User: The site on this DUF1353 domain-containing protein combines greasy helical surfaces with exposed loop backbone and charged side chains. How does a nanobody cover the nonpolar parts while satisfying the polar ones?

Target: MIYYKKTNIFKYKLEEDYWIYLPEKFFSHYINSEYIKLHKTRLYVLKGYRWDGPSGPTLDTISFMRGSLIHDVLYQLIREKKLNLTLRREADKLLRKHCREDGMSWVSAYLVYKAVRIFGAKAVDPEGHIAIRRAP

Starting binder: DVQLVESGGGLVQPGGSLRLSCAASGDTFDIVVMGWYRQAPGKQRELVATIIGEEGILYADSVKGRFTISRDNAKNTVYLQMNSLRPEDTAVYYCNAWRRVPVSIFGEYWGQGTLVTVSS

Computed backbone of the complex, before any changes:
């Protein structure tokens, strides 16, 4: 169960710690980042973590929330060079899998996956994302 | 916000053709997915066609070979050319768009719909 609040139209904040096992391809030495801990395949996201989440009148926020949280965390670790860039594809596949498990239609989950494959490379670029994070 | 406005719907005989247009306005930078859905009375909304970027196209099986989706990025407009129309294509057709927001997540937007009636 993910406990969160919406802070504005695209922003969410985690209200309680959340953890999940990741697929074996994410097996890692101990990684520690702001609000994020990963050891082997166990990922912790700590209370206070902020991420961009789903928006729109017809998107099922529940079906997208876990996927969006974990995907944003993995992209951050890749951007910080704490996970290998080749794991971007695996993070995108995991987003699709999480959305499907959480009730998203196969069409929508497919479109989400294709969109992050095509347009997501910039979001793991340390220089591009750093500029976005510093903007108000 | 993104606003989507459909046009081109109407009454057409079986075997006829229509071309739907959907123009996006507002915060249209980073629109990454555009597409068409339809809803007949008493039925669930279903995918018709979608285009991702400039080259990723998906059609529903029921319209393959008859309908063509295309996109003019300069005009932020998506088109649906509907040929060989059948009575079962009668529905309200809705434009759909996804906008990329920072990082990995999308905002989804819908148009108001345009009615297509295929009848003698």
């Amino acid at each position: 169960m993910i406990y969160y609040k919406k802070t504005n139209i695209f922003k969410y904040k985690l209200e309680e710690d959340y953890w999940i096992y990741l697929p074996e391809k994410f097996f890692s030495h101990y990684i520690n980042s702001e609000y994020i801990k990963l050891h082997k395949t166990r990922l912790y996201v700590l209370k206070g973590y902020r991420w961009d989440g789903p928006s729109g009148p017809t998107l099922d926020t529940i079906s997208f929330m876990r996927g969006s949280l974990i995907h944003d965390v993995l992209y951050q670790l890749i951007r910080e060079k704490k996970l290998n860039l080749t794991l971007r594809r695996e993070a995108d596949k995991l987003l699709r899998k999480h959305c499907r498990e959480d009730g998203m239609s196969w069409v929508s989950a497919y479109l989400v996956y294709k969109a992050v494959r095509i347009f997501g490379a910039k979001a793991v670029d340390p220089e591009g994302h750093i500029a976005i994070r510093r903007a108000p | 916000d993104v606003q989507l406005v459909e046009s081109g719907g109407g009454l057409v005989q079986p075997g006829g053709s229509l071309r739907l247009s959907c123009a996006a306005s507002g915060d249209t930078f980073d629109i990454v997915v555009m597409g068409w859905y339809r809803q007949a009375p008493g039925k669930q909304r279903e995918l018709v066609a979608t285009i991702i970027g400039e080259e990723g196209i998906l059609y529903a099986d029921s319209v393959k070979g008859r309908f063509t989706i295309s996109r003019d990025n300069a005009k932020n407009t998506v088109y649906l050319q509907m040929n060989s129309l059948r009575p079962e294509d009668t529905a309200v057709y809705y434009c759909n768009a996804w906008r990329r927001v920072p990082v990995s997540i999308f905002g989804e937007y819908w148009g108001q719909g345009t009615l297509v009636t295929v009848s003698s």

Reply: Initially, its CDR2 lies against the helix carrying target Leu111, while CDR3 reaches target Ser55 and Asp72. All structures and outcomes here are computed, and real binding may differ. Each variant swaps binder residues in the template, meaning the best design so far.

User: Take Thr50 to Gly, Ile52 to Ser and Val103 to Ile. Thr50 touches target Leu111, Ile52 target Leu111, Lys114 and Ile118, and Val103 target Asp72. Is predicted binding stronger or weaker?

Reply: Much weaker. No reliable pose emerges, so lost helix coverage is only a possible cause.

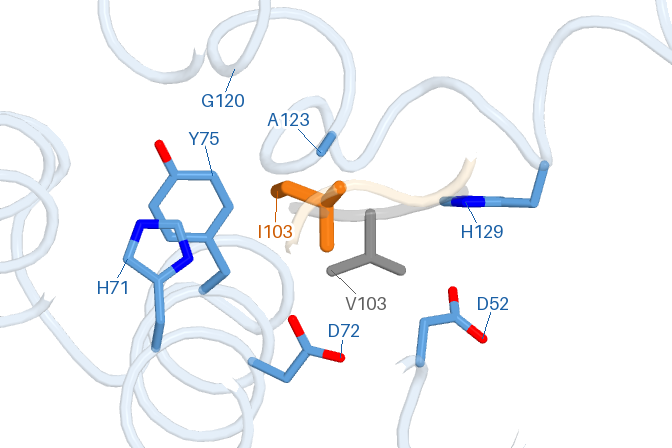
Val103 to Ile near target Asp72 and Tyr75, with the old side chain gray, the new orange and target residues blue. In every panel, a dashed line is a polar contact in that particular model; the text counts only contacts that most of the models share.

User: Imagine Gly53 to Lys, Leu58 to Val and Glu108 to Asn. Gly53 grazes target Phe119, Leu58 meets target Tyr110, and Glu108 contacts target Ser55 and Leu59. How does modelled affinity compare?

Reply: It is lower, so the template stays. The pose is too uncertain to explain why.

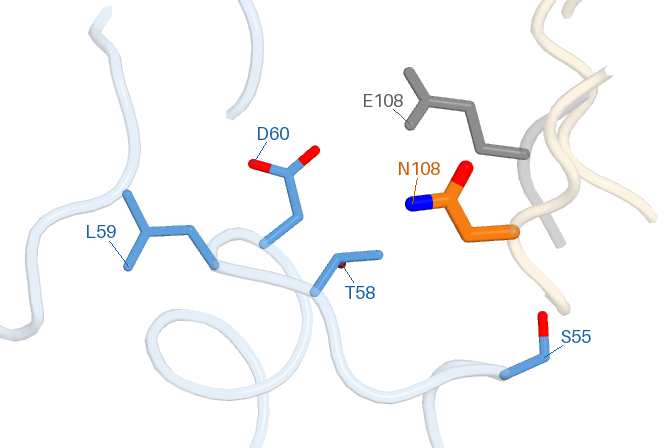
Glu108 to Asn near target Ser55 and Leu59.

User: Gly56 has no stable target contact. Is Gly56 to Thr expected to retain, exceed or fall short of the template's binding?

Reply: To exceed it, making this the template. Thr56 brushes target Lys114 and Ile118, and binder Trp98 gains target Leu59. Threonine may steady the loop while extending helix coverage.

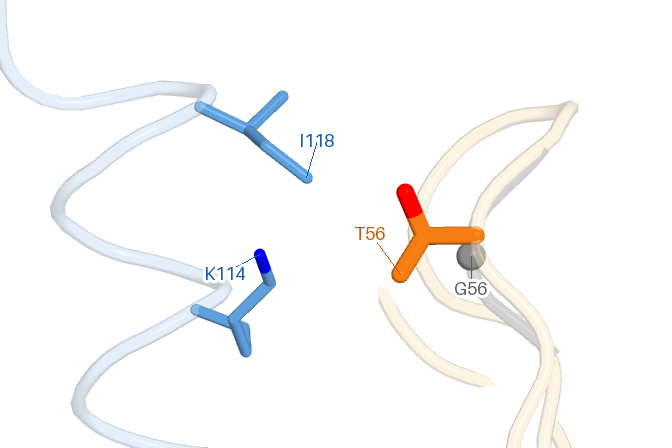
Gly56 to Thr near target Lys114 and Ile118.

User: Phe106 rests against target Ala115 and Val116. With Phe106 to Gln, is computed binding stronger or weaker?

Reply: Weaker. Gln106 moves to target Asp52, Gly53, Pro54 and Phe64 and pairs backbones with Ser55, while binder Ile105 shifts to target Ala115. A polar amide probably suits the original greasy patch poorly.

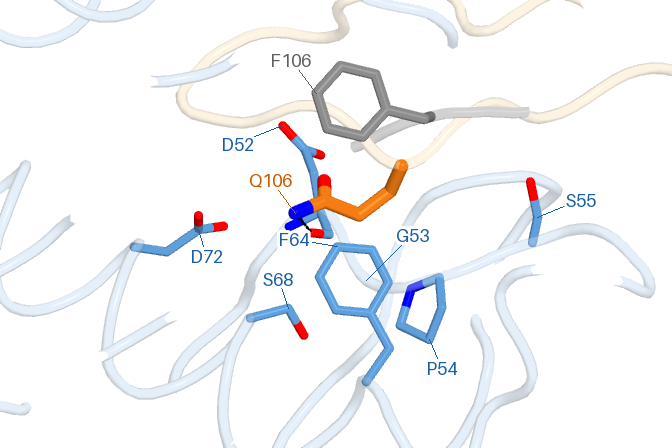
Phe106 to Gln near target Asp52, Ser55 and Phe64.

User: Imagine Pro102 to Gly, Ser104 to Thr and Ile105 to Ala. Pro102 grazes target Asp52, Ser104 hydrogen-bonds to target Asp72, and Ile105 touches target Asp52, Gly53, Pro54 and Phe64. How does predicted affinity compare?

Reply: It is much higher, and all three swaps enter the template. Thr104 hydrogen-bonds to target Asp72 and the Asp52 backbone, nestling against Phe64, Ser68 and His71. Ala105 meets target Phe10, Asp52 and Gly53, and Gly102 skims target Ile132. Binder Phe106 now pairs backbones with target Ser55. Smaller neighbors may let threonine settle in, though no swap earns credit alone.

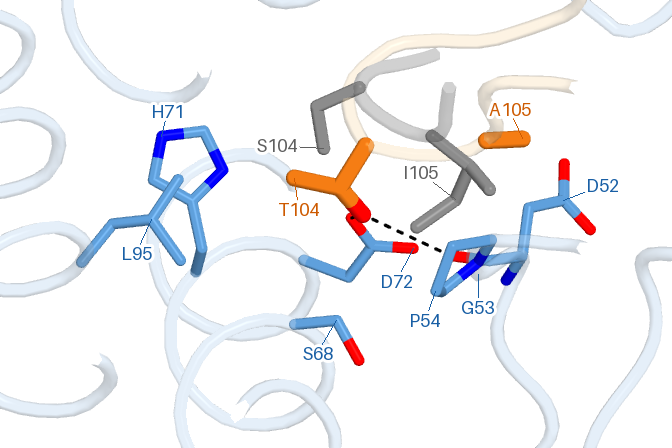
Ser104 to Thr and Ile105 to Ala near target Asp52, His71 and Asp72.

User: Take Thr50 to Ile, Leu58 to Phe and Trp98 to Ala. Thr50 touches target Leu111, Leu58 target Trp106 and Tyr110, and Trp98 target Leu59, Leu111 and Val112. Does modelled binding match, exceed or trail the template's?

Reply: It trails far behind. Ile50 keeps target Leu111 and Phe58 meets target Trp106 and Val107, but Ala98 makes no lasting contact. Removing the indole plausibly leaves a hydrophobic gap.

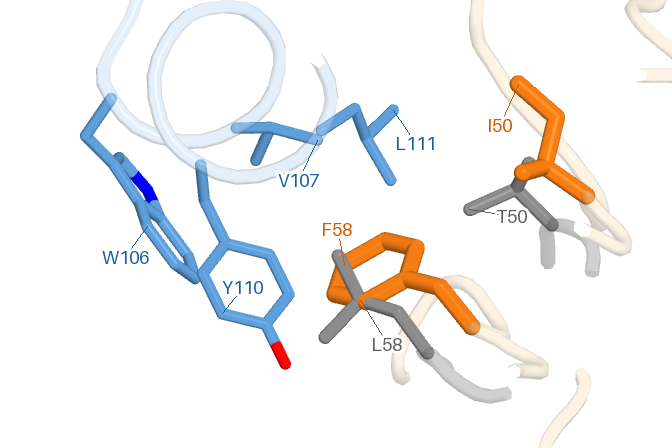
Leu58 to Phe and Thr50 to Ile near target Trp106 and Leu111.

User: Val33 just reaches target Leu111. Does Val33 to Ile make predicted binding stronger or weaker?

Reply: Neither, so valine stays. Ile33 sits more fully against that leucine, without evident benefit.

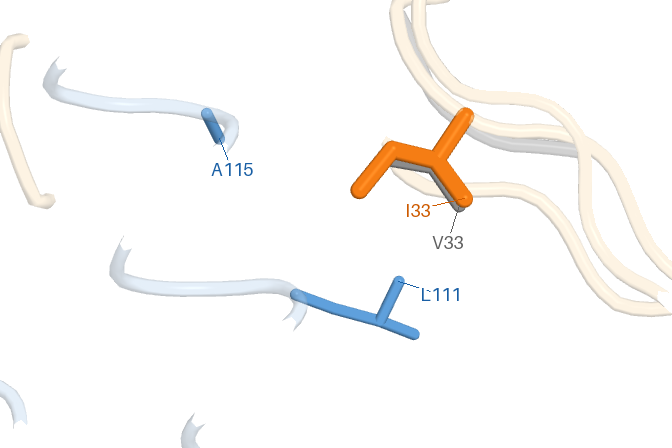
Val33 to Ile near target Leu111 and Ala115.

User: Imagine Arg100 to Phe, Thr104 to Ser and Glu108 to Phe. Arg100 hydrogen-bonds to target Phe119, Thr104 to target Asp52 and Asp72, and Glu108 to target Ser55, Thr58 and Leu59. How does expected affinity compare?

Reply: It is roughly unchanged, and the template stays. Phe100 touches target Val116, Phe119 and Gly120, while Ser104 bonds to target His71 and Asp72. Phe108 keeps the backbone bond to target Ser55 and meets Pro54 and Phe64. New packing may offset lost hydrogen bonds.

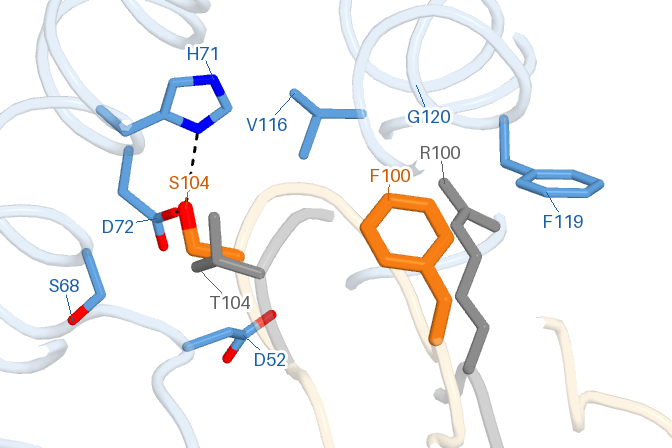
Thr104 to Ser and Arg100 to Phe near target Asp72 and Phe119.

User: Val101 leans on target Phe10. Does Val101 to Leu retain, exceed or fall short of the template's predicted binding?

Reply: It retains it, and is not carried forward. Leucine meets the same ring, suggesting either aliphatic side chain serves.

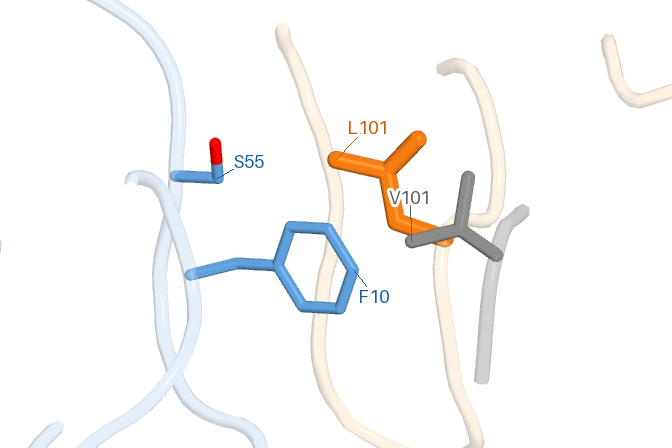
Val101 to Leu near target Phe10 and Ser55.

User: Gly53 grazes target Phe119. With Gly53 to Ala, is modelled binding stronger or weaker?

Reply: About equal, so glycine stays. The methyl touches target Ile118 and Phe119, apparently adding little.

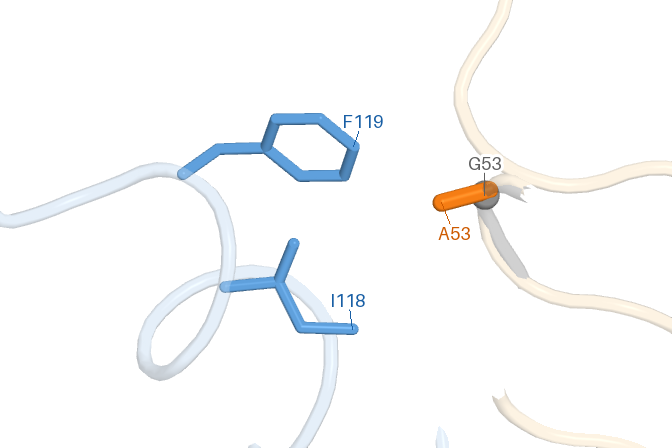
Gly53 to Ala near target Ile118 and Phe119.

User: Imagine Thr50 to Lys, Val103 to Ala and Phe106 to Met. Thr50 touches target Leu111, Val103 target Tyr75, and Phe106 target Ser55, Phe64 and Ala115. How does computed affinity compare?

Reply: It is far lower. Most contacts persist, but Met106 misses target Phe64 and binder Leu58 loses target Trp106. Lysine's charge beside target Leu111 and thinner packing may both cost.

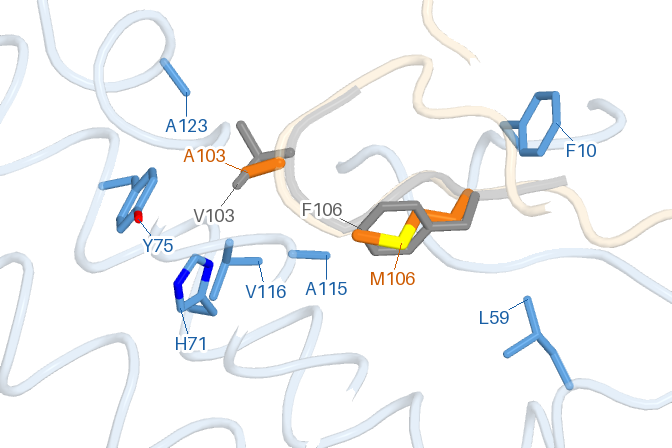
Phe106 to Met and Val103 to Ala near target Tyr75 and Ala115.

User: Take Arg100 to Ser, Ala105 to Thr and Glu108 to Trp. Arg100 contacts target Phe119, Ala105 target Phe10, Asp52 and Gly53, and Glu108 target Ser55, Thr58 and Leu59. Does predicted binding match, exceed or fall short of the template's?

Reply: It falls far short. Ser100 loses steady contact, Thr105 loses target Gly53, and Trp108 lies against target Pro54, Thr61 and Phe64. Since the Phe108 variant tolerates similar packing, uncovering target Phe119 or crowding binder position 105 seems likelier to matter.

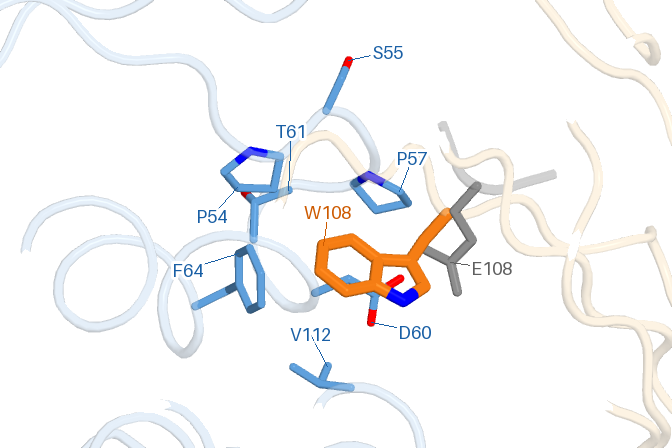
Glu108 to Trp near target Pro54, Thr61 and Phe64.

User: Consider Val32 to Ile, Ile52 to Ser and Gly102 to Arg. Val32 touches target Phe119, Ile52 spans target Leu111, Lys114 and Ile118, and Gly102 skims target Ile132. Is expected binding stronger or weaker?

Reply: Weaker. Ile32 keeps target Phe119, and Arg102 forms a salt bridge with target Asp52, though close to the positive Lys11. Ser52 lets go of the helix, which may outweigh that bridge.

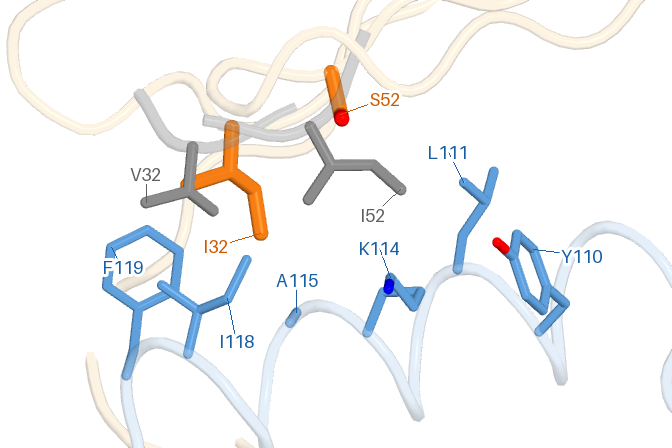
Ile52 to Ser and Val32 to Ile near target Leu111, Ile118 and Phe119.

User: Imagine Arg99 to Met, Gly102 to Tyr and Phe106 to Asp. Arg99 sits near target Arg134, Gly102 by target Ile132, and Phe106 against target Ser55, Phe64 and Ala115. How does modelled affinity compare?

Reply: It is much lower, and the binder shifts. Tyr102 reaches target His71, Asp72, Tyr75 and Ala123, Met99 has no stable partner, and Asp106 only brushes target Ser55. Trading a packed ring for a carboxylate probably outweighs any relief of arginine repulsion.

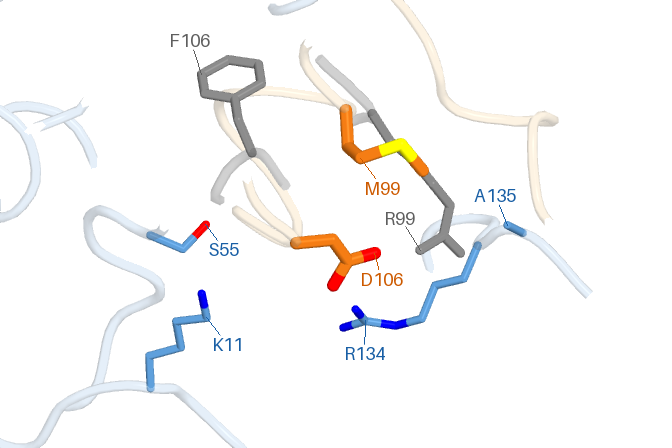
Phe106 to Asp and Arg99 to Met near target Ser55 and Arg134, with the old binder laid onto the new pose.

User: Leu58 touches target Trp106 and Tyr110. Does Leu58 to Met retain, exceed or fall short of the template's computed binding?

Reply: It retains it, and leucine stays. Methionine reaches both rings, apparently an equivalent nonpolar cover.

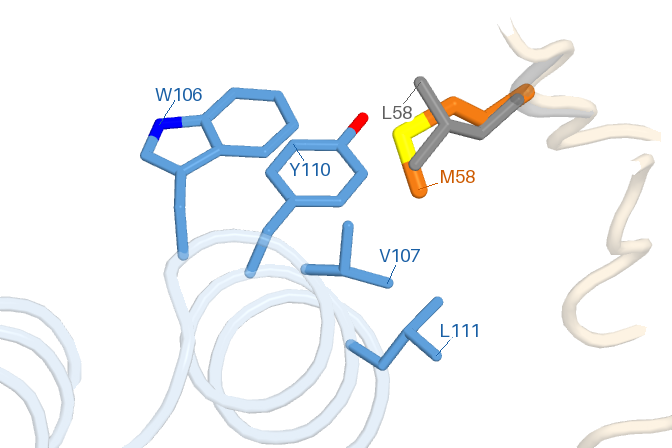
Leu58 to Met near target Trp106 and Tyr110.

User: Take Val33 to Ile, Ile52 to Arg and Gly102 to Asn. Val33 grazes target Leu111, Ile52 covers target Leu111, Lys114 and Ile118, and Gly102 skims target Ile132. Is predicted binding stronger or weaker?

Reply: Much weaker, with no trustworthy pose to explain it. Ile33 alone is neutral, so suspicion falls on the other swaps, particularly arginine near target Lys114.

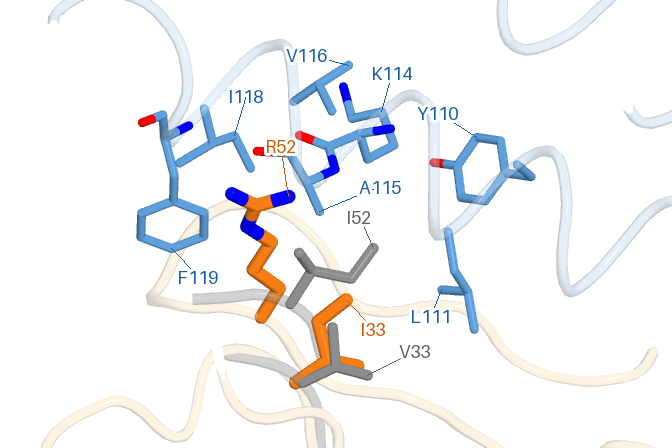
Ile52 to Arg and Val33 to Ile near target Leu111 and Lys114, with the variant laid onto the earlier design's pose.

User: Which design comes out best?

Reply: The one carrying Gly56 to Thr, Pro102 to Gly, Ser104 to Thr and Ile105 to Ala. It is predicted to bind far better than the start, with moderate confidence in its interface.

Final binder: DVQLVESGGGLVQPGGSLRLSCAASGDTFDIVVMGWYRQAPGKQRELVATIIGEETILYADSVKGRFTISRDNAKNTVYLQMNSLRPEDTAVYYCNAWRRVGVTAFGEYWGQGTLVTVSS

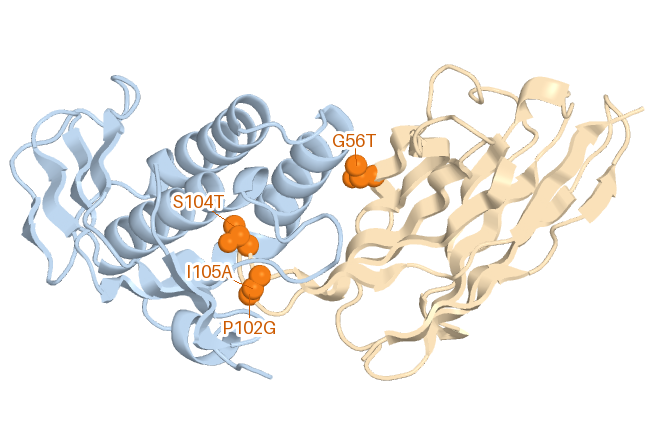
The final complex, with the target pale blue, the binder pale orange and side chains differing from the start as orange spheres.

User: What does this target want from a binder?

Reply: The predictions favor hydrophobic cover over its helices, from binder Ile52, Trp98 and Phe106, with leucine or methionine at 58 and valine or leucine at 101. Threonine at binder 56 is the only gain isolated by a single swap.

In CDR3, they favor small residues at 102 and 105, a hydroxyl at 104 facing target Asp72, and a side chain at 100 long enough to reach target Phe119. Binder positions 106 and 108 pair backbones with target Ser55.

They disfavor charge at binder 50, 52 or 106, glutamine at 106, and truncation at 52 or 98, although only the glutamine is tested alone. Extra nonpolar contact at binder 33 or 53 brings no predicted gain.